Scientist: How can a nanobody grip a site that mixes acidic side chains, arginines and exposed hydrophobic groups? The target is a DUF4440 domain-containing protein from Bacillaceae.

Target: MEDLSVHLKELEETLLLKRKKDFEQLLADDFLEFGSSGRVFNKQDQLDTFDETGIHQRSWEYVMSDFHMEKLGEGVALVTFRVFDKHNNRHSLRSSIWKLNNGQWQMFFHQGTITNKSPEL

Starting nanobody: QVQLVETGGGSVQAGDSLTLSCAASERIDDFLVMGWYRQVPGKEREPVAALIIRDDSPNYADSVEGRFTISRDNAKNTMYLRMSSLKPEDTAVYYCAAFPPGSSRKRLRYWGQGTQVTVSS

The predicted pose of the binder on its target:
């Protein structure tokens, strides 16, 4: 049995693996992100970062917590969660809008907010 | 036209530390990636460290992991490379580089002039 909340949580966890092929598949073509640095990024910007470091990208250890999903309408869902980035000792609060496109859920919007507050929210 | 100016190079002994600076003529937040490369005469430039601007994530070549730290100061439009536990094999000309958005074909890459780092036994 799979419900939408479990499915979208698994998709978010997949994107935390930081693999280009998953971003290619799971980001909507019109994807937009407000990044934690305060900058706006589109899908191509996300894909370009994988190619431009010139370094074998490290697998980051990210810990997701406080995952919640709410359907906003037919084929539209909001998810919210916390990510702990172990390498940088940094917490962030995340929100994403997912849309169902041709039978596939794709991320339409993402926003991250850096926080130094512990998980009590 | 982006200009990058490296400073902080010099001659040191093995085990010493140095910090390189890269002053940018534009805001660091306007790039996708900023990084450091190094070159030994007669060899190709090799990547050393990169900062993914979107989420302020550092990435390091295996040869410098744990010894070098990349960071930035947005108020000064400056990226840094703190190099600790220097070895003779770290001797090279160090270049900073910047990669702006919309450069999916990797045609727009800006380079500094380079700064020499020499590490004696």
């Amino acid at each position: 049995m799979e419900d939408l909340s479990v499915h979208l949580k698994e998709l978010e966890e997949t994107l935390l693996l930081k693999r280009k092929k998953d971003f290619e598949q799971l980001l909507a073509d019109d994807f937009l992100e407000f990044g934690s640095s305060g900058r706006v990024f589109n899908k191509q910007d996300q894909l370009d970062t994988f190619d431009e470091t010139g370094i074998h990208q490290r697998s980051w250890e990210y810990v997701m917590s406080d995952f919640h999903m709410e359907k906003l309408g037919e084929g539209v869902a909001l998810v919210t969660f916390r990510v702990f980035d172990k390498h940088n000792n940094r917490h962030s609060l995340r929100s994403s809008i997912w849309k169902l496109n041709n039978g596939q859920w794709q991320m339409f919007f993402h926003q991250g907010t850096i926080t130094n507050k512990s998980p009590e929210l | 036209q982006v200009q990058l100016v490296e400073t902080g190079g010099g001659s040191v002994q093995a085990g010493d530390s140095l910090t390189l600076s890269c002053a940018a003529s534009e805001r660091i937040d306007d790039f996708l990636v900023m990084g450091w490369y190094r070159q030994v005469p007669g060899k190709e430039r090799e990547p050393v460290a990169a900062l993914i601007i979107r989420d302020d994530s550092p990435n390091y070549a295996d040869s410098v992991e744990g010894r070098f730290t990349i960071s930035r100061d947005n108020a000064k439009n400056t990226m840094y490379l703190r190099m600790s536990s220097l070895k003779p094999e770290d001797t090279a000309v160090y270049y900073c580089a910047a990669f702006p958005p919309g450069s999916s074909r990797k045609r727009l890459r800006y380079w500094g002039q380079g700064t020499q780092v020499t590490v004696s036994s």

Colleague: It must cover nonpolar surface while giving buried charges partners. The structures here come from modelling, and every effect on binding is a prediction from scoring them. Numbering runs sequentially along each chain, following no antibody scheme.

Scientist: The binder's Ile52, in CDR2, rests against target Thr49 and Thr53. What does p.Ile52Thr do?

Colleague: It is predicted to be tolerated, though it isn't adopted. Threonine keeps only the Thr49 contact, suggesting the other is dispensable.

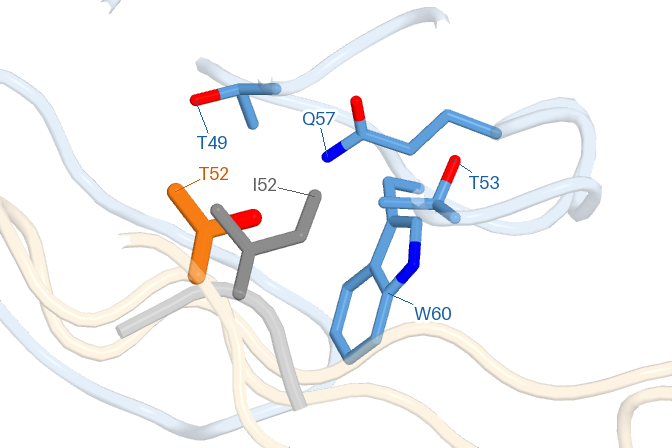
The p.Ile52Thr site, with the old side chain gray, the new orange, and target residues including Thr49 and Thr53 blue. Only one of the repeated predictions is pictured each time, with dashes for its possible hydrogen bonds; the text counts only contacts that most of the models share.

Scientist: And p.Ile52Val there, with p.Ile53Gly at a neighbor lacking steady target contact?

Colleague: That pair is expected to reduce affinity and is dropped. No reliable pose emerges; glycine might loosen the loop.

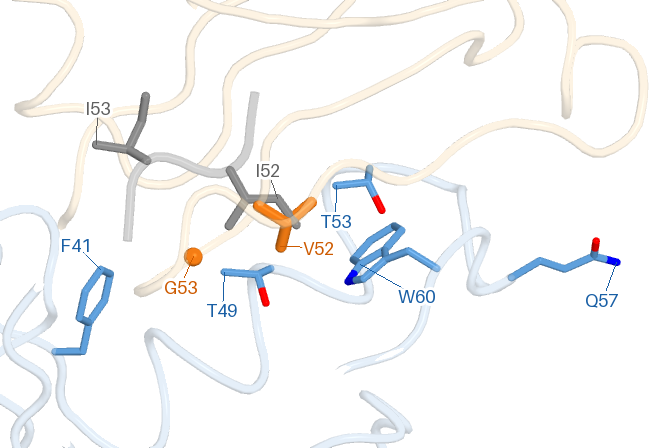
Mutations p.Ile52Val and p.Ile53Gly near target Phe41, Thr49 and Thr53.

Scientist: In CDR3, Phe99 meets target Glu52, and Pro101 meets target Arg39. What about p.Phe99Ile with p.Pro101Leu?

Colleague: Together they are predicted to be advantageous, giving a new working design. Ile99 retains its partner, while Leu101 reaches target Phe41 as well as Arg39. Covering that aromatic ring may help, although neither mutation is isolated.

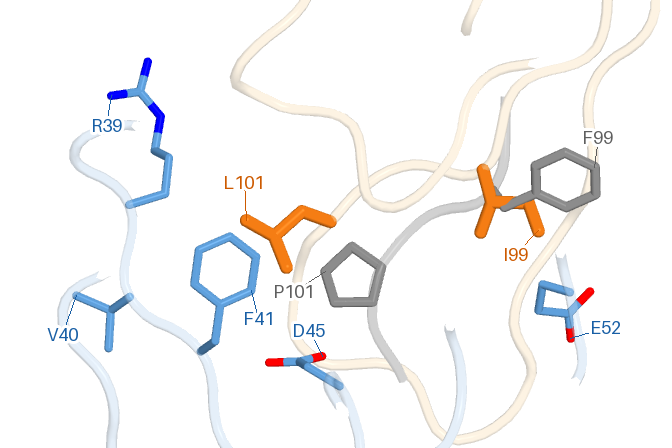
Mutations p.Phe99Ile and p.Pro101Leu with target Arg39, Phe41 and Glu52.

Scientist: CDR3's Arg107 forms salt bridges with target Asp45 and Asp48. How does p.Arg107Asn fare?

Colleague: It is expected to reduce affinity sharply, so arginine stays. The pose is uncertain, but a short, neutral amide probably cannot replace that charge pairing.

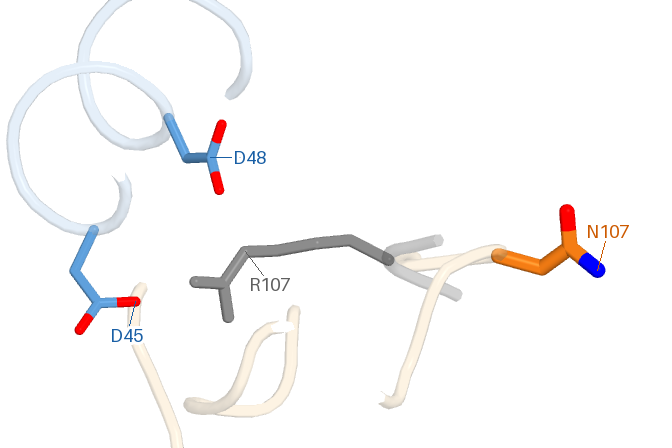
Mutation p.Arg107Asn beside target Asp45 and Asp48.

Scientist: Next door, Lys106 has no stable target contact. What follows from p.Lys106Pro?

Colleague: An expected enhancement of affinity, and it is kept. Proline finds no partner either, though binder Arg54 gains packing against target Glu33. Proline's constrained backbone may steady CDR3.

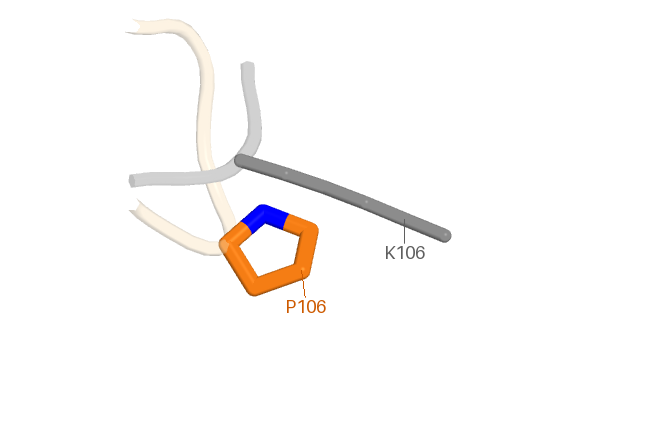
Mutation p.Lys106Pro, with no target residue close enough to draw.

Scientist: Asn59 in CDR2 lies against target Gln57. What about p.Asn59Trp?

Colleague: Predicted to be severely damaging, it is discarded. Tryptophan settles on target Ile55, while framework Pro47 loses target Gly54 and Ile55. The bulky ring may displace existing packing.

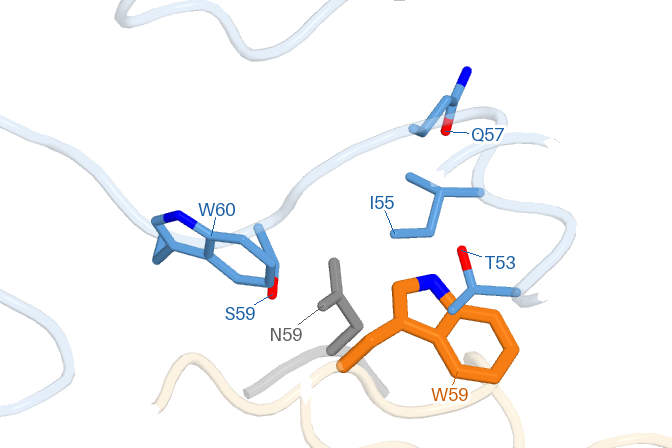
Mutation p.Asn59Trp near target Ile55, Gln57 and Trp60.

Scientist: Binder Ile99 touches target Glu52, whereas Gly102 and Ser103 in the same loop lack steady partners. What of p.Ile99Val, p.Gly102Arg and p.Ser103Arg?

Colleague: The trio is expected to enhance affinity and joins the working design. Val99 keeps the contact, Arg102 has none, and Arg103 forms a salt bridge with target Asp45. Positive charge plausibly suits this acidic helix, but the credit belongs to the set.

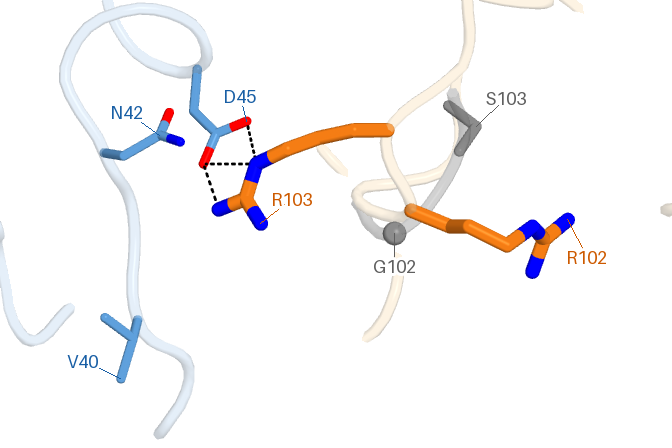
Mutations p.Gly102Arg and p.Ser103Arg with target Val40, Asn42 and Asp45.

Scientist: This round combines p.Asp29Thr in CDR1, p.Pro58Leu in CDR2 and p.Arg107Asn. The originals touch target Ser37, Asn88 and the Asp45/Asp48 pair, respectively.

Colleague: The combination is predicted to be highly damaging and is rejected. Thr29 and Leu58 preserve their contacts, but Asn107 loses both aspartates. That loss is a likely cause, given the mutation's earlier result alone.

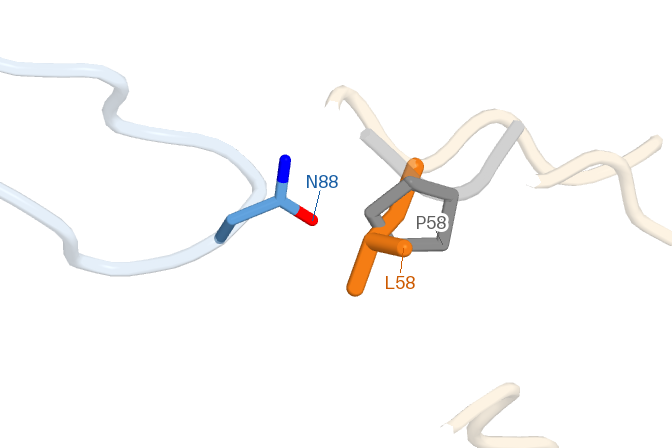
Mutation p.Pro58Leu beside target Asn88.

Scientist: Binder Ile52 now contacts target Thr49 and Gln57, Ile53 grazes target Ser37, and Asp55 has a backbone hydrogen bond to target Arg90. What about p.Ile52Phe, p.Ile53Lys and p.Asp55Gln?

Colleague: They are expected to reduce affinity greatly, and none is retained. Without a dependable pose, contacts cannot explain why.

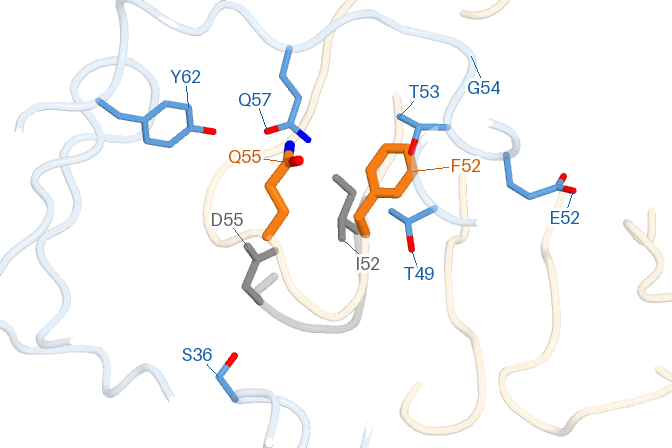
Mutations p.Ile52Phe and p.Asp55Gln laid onto the earlier pose, near target Ser36, Thr49 and Gln57.

Scientist: CDR2's Ser57 only brushes target Arg90. Does p.Ser57Asp matter?

Colleague: It is predicted to be neutral, so serine remains. The new carboxylate sits near target Asp85, whose repulsion may offset any attraction to Arg90.

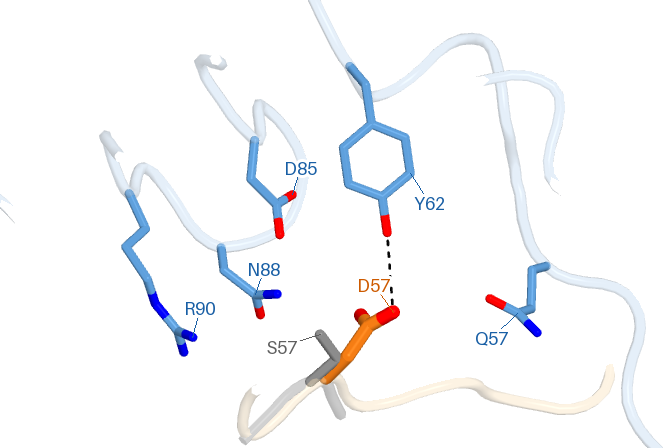
Mutation p.Ser57Asp with target Asp85, Asn88 and Arg90.

Scientist: And p.Ile53Gln alone, where isoleucine lightly touches target Ser37?

Colleague: A large reduction in affinity is expected, so it is set aside. Glutamine makes a backbone hydrogen bond to Ser37 and meets target Phe41. However, binder Arg54 loses a backbone hydrogen bond to target Ser36, and binder Asp29 stops packing against Ser37. Those disruptions may outweigh the gains.

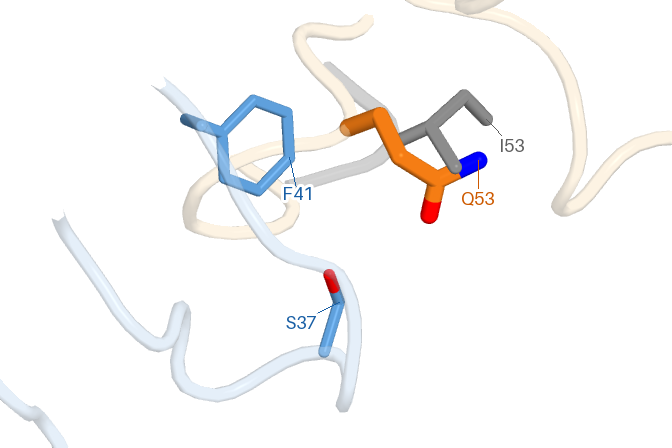
Mutation p.Ile53Gln beside target Ser37 and Phe41.

Scientist: CDR1's Arg27 sits near the like-charged target Arg39. Binder Val99 touches target Glu52, which binder Arg109 holds by a salt bridge and a hydrogen bond to its backbone. What of p.Arg27Met, p.Val99Ser and p.Arg109Asp?

Colleague: They are predicted to be strongly damaging, and the working design stands. Met27 skims Arg39 and Ser99 hydrogen-bonds to Glu52, but Asp109 disengages. Reversing a charge beside that glutamate is a plausible, unisolated cause.

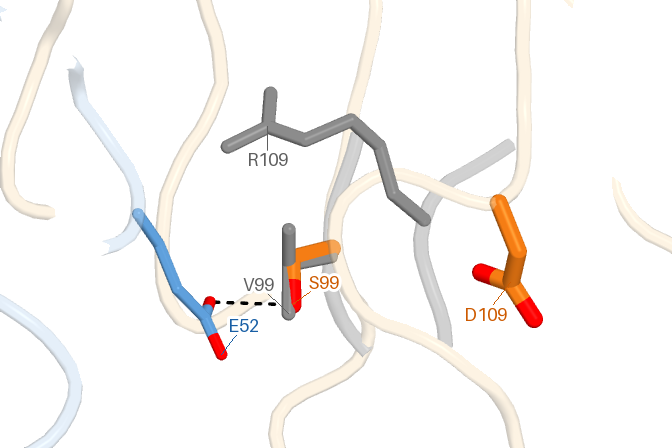
Mutations p.Val99Ser and p.Arg109Asp around target Glu52.

Scientist: Leu32 in CDR1 nestles against target Phe41, Asp45 and Asp48. Suppose p.Leu32Ala accompanies p.Val99Leu, at the contact with target Glu52?

Colleague: Affinity is expected to fall steeply, so neither is kept. No convincing pose results. Alanine may leave a gap, or the larger residue at 99 may fit poorly.

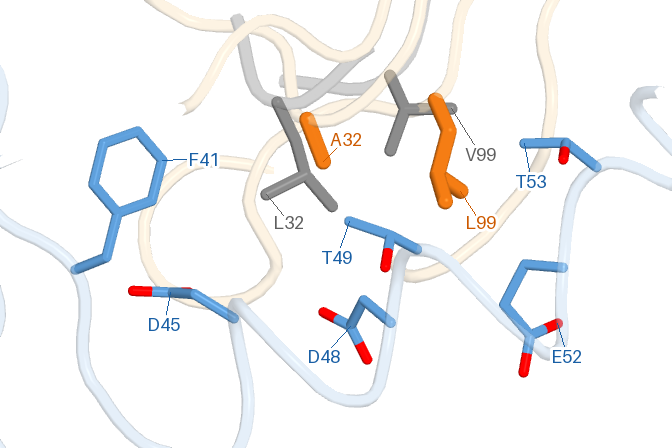
Mutations p.Leu32Ala and p.Val99Leu with target Phe41, Asp45, Asp48 and Glu52.

Scientist: Binder Asp29, Asn59 and Arg103 currently engage target Ser37, Ile55 and Asp45, respectively. How about p.Asp29Asn, p.Asn59Asp and p.Arg103Pro?

Colleague: The set is predicted to be tolerated, without being carried forward. Asn29 adds a hydrogen bond to Ser37's backbone, Asp59 makes only glancing contacts, and Pro103 loses the salt bridge. That bridge may be dispensable or compensated for.

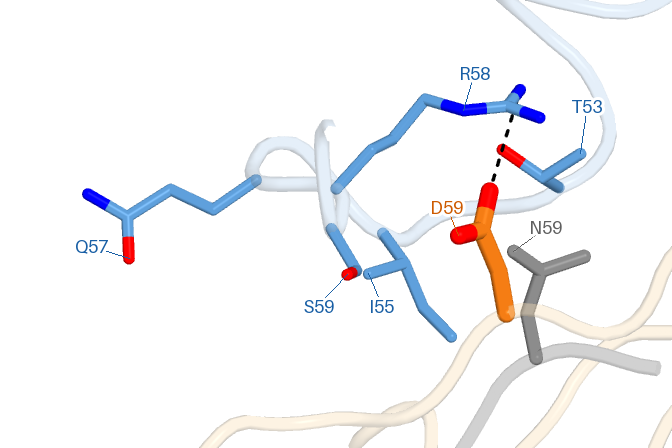
Mutation p.Asn59Asp near target Ile55, Gln57 and Arg58.

Scientist: CDR2's Ala50 scarcely reaches target Thr53 and Ile55. What happens with p.Ala50Tyr plus p.Arg103Thr, again replacing a partner of target Asp45?

Colleague: The pair is predicted to be damaging and is left out. Tyrosine lies against Thr53 and Ile55, but Thr103 has no partner, and binder Val33 and Asn59 lose packing. Crowding, lost charge or both could be responsible.

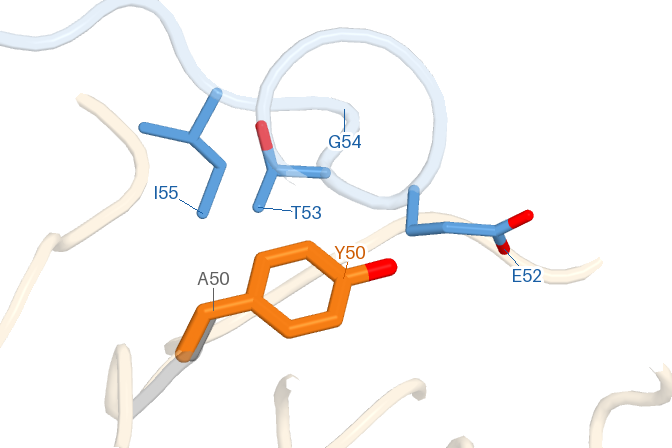
Mutation p.Ala50Tyr with target Glu52, Thr53 and Ile55.

Scientist: Which design comes out best?

Colleague: The one carrying p.Phe99Val, p.Pro101Leu, p.Gly102Arg, p.Ser103Arg and p.Lys106Pro. Its interface is confidently modelled, and its predicted binding is far better than the start's.

Final nanobody: QVQLVETGGGSVQAGDSLTLSCAASERIDDFLVMGWYRQVPGKEREPVAALIIRDDSPNYADSVEGRFTISRDNAKNTMYLRMSSLKPEDTAVYYCAAVPLRRSRPRLRYWGQGTQVTVSS

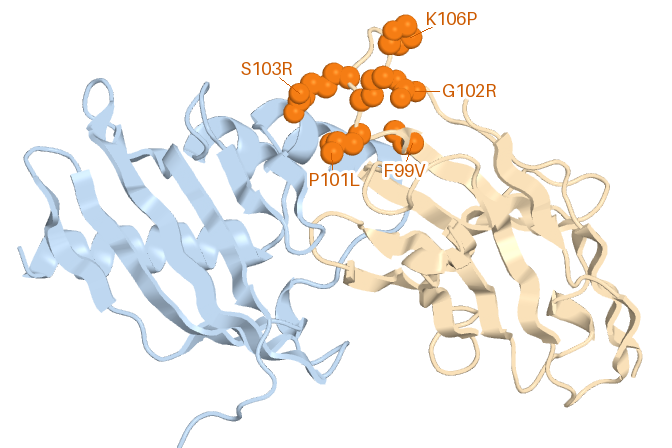
The final complex, with target pale blue, binder pale orange and changed side chains as orange spheres.

Scientist: So what does this target want from a binder?

Colleague: The predictions favor arginines facing its acidic helix: most clearly binder Arg107 against target Asp45 and Asp48, and probably Arg109 against target Glu52. They favor aliphatic packing too, with binder Leu32 and Leu101 on target Phe41 and Val99 on Glu52, although that evidence comes from combined mutations. Proline suits binder position 106.

In CDR2, they favor keeping Ile53 and the neighboring Arg54 network, which pairs with target Glu33 and hydrogen-bonds to the target's Ser36–Ser37 loop. Binder position 52 accepts isoleucine or threonine. They disfavor tryptophan at 59, loss of charge at 107, and new contacts that come at the expense of the surrounding network.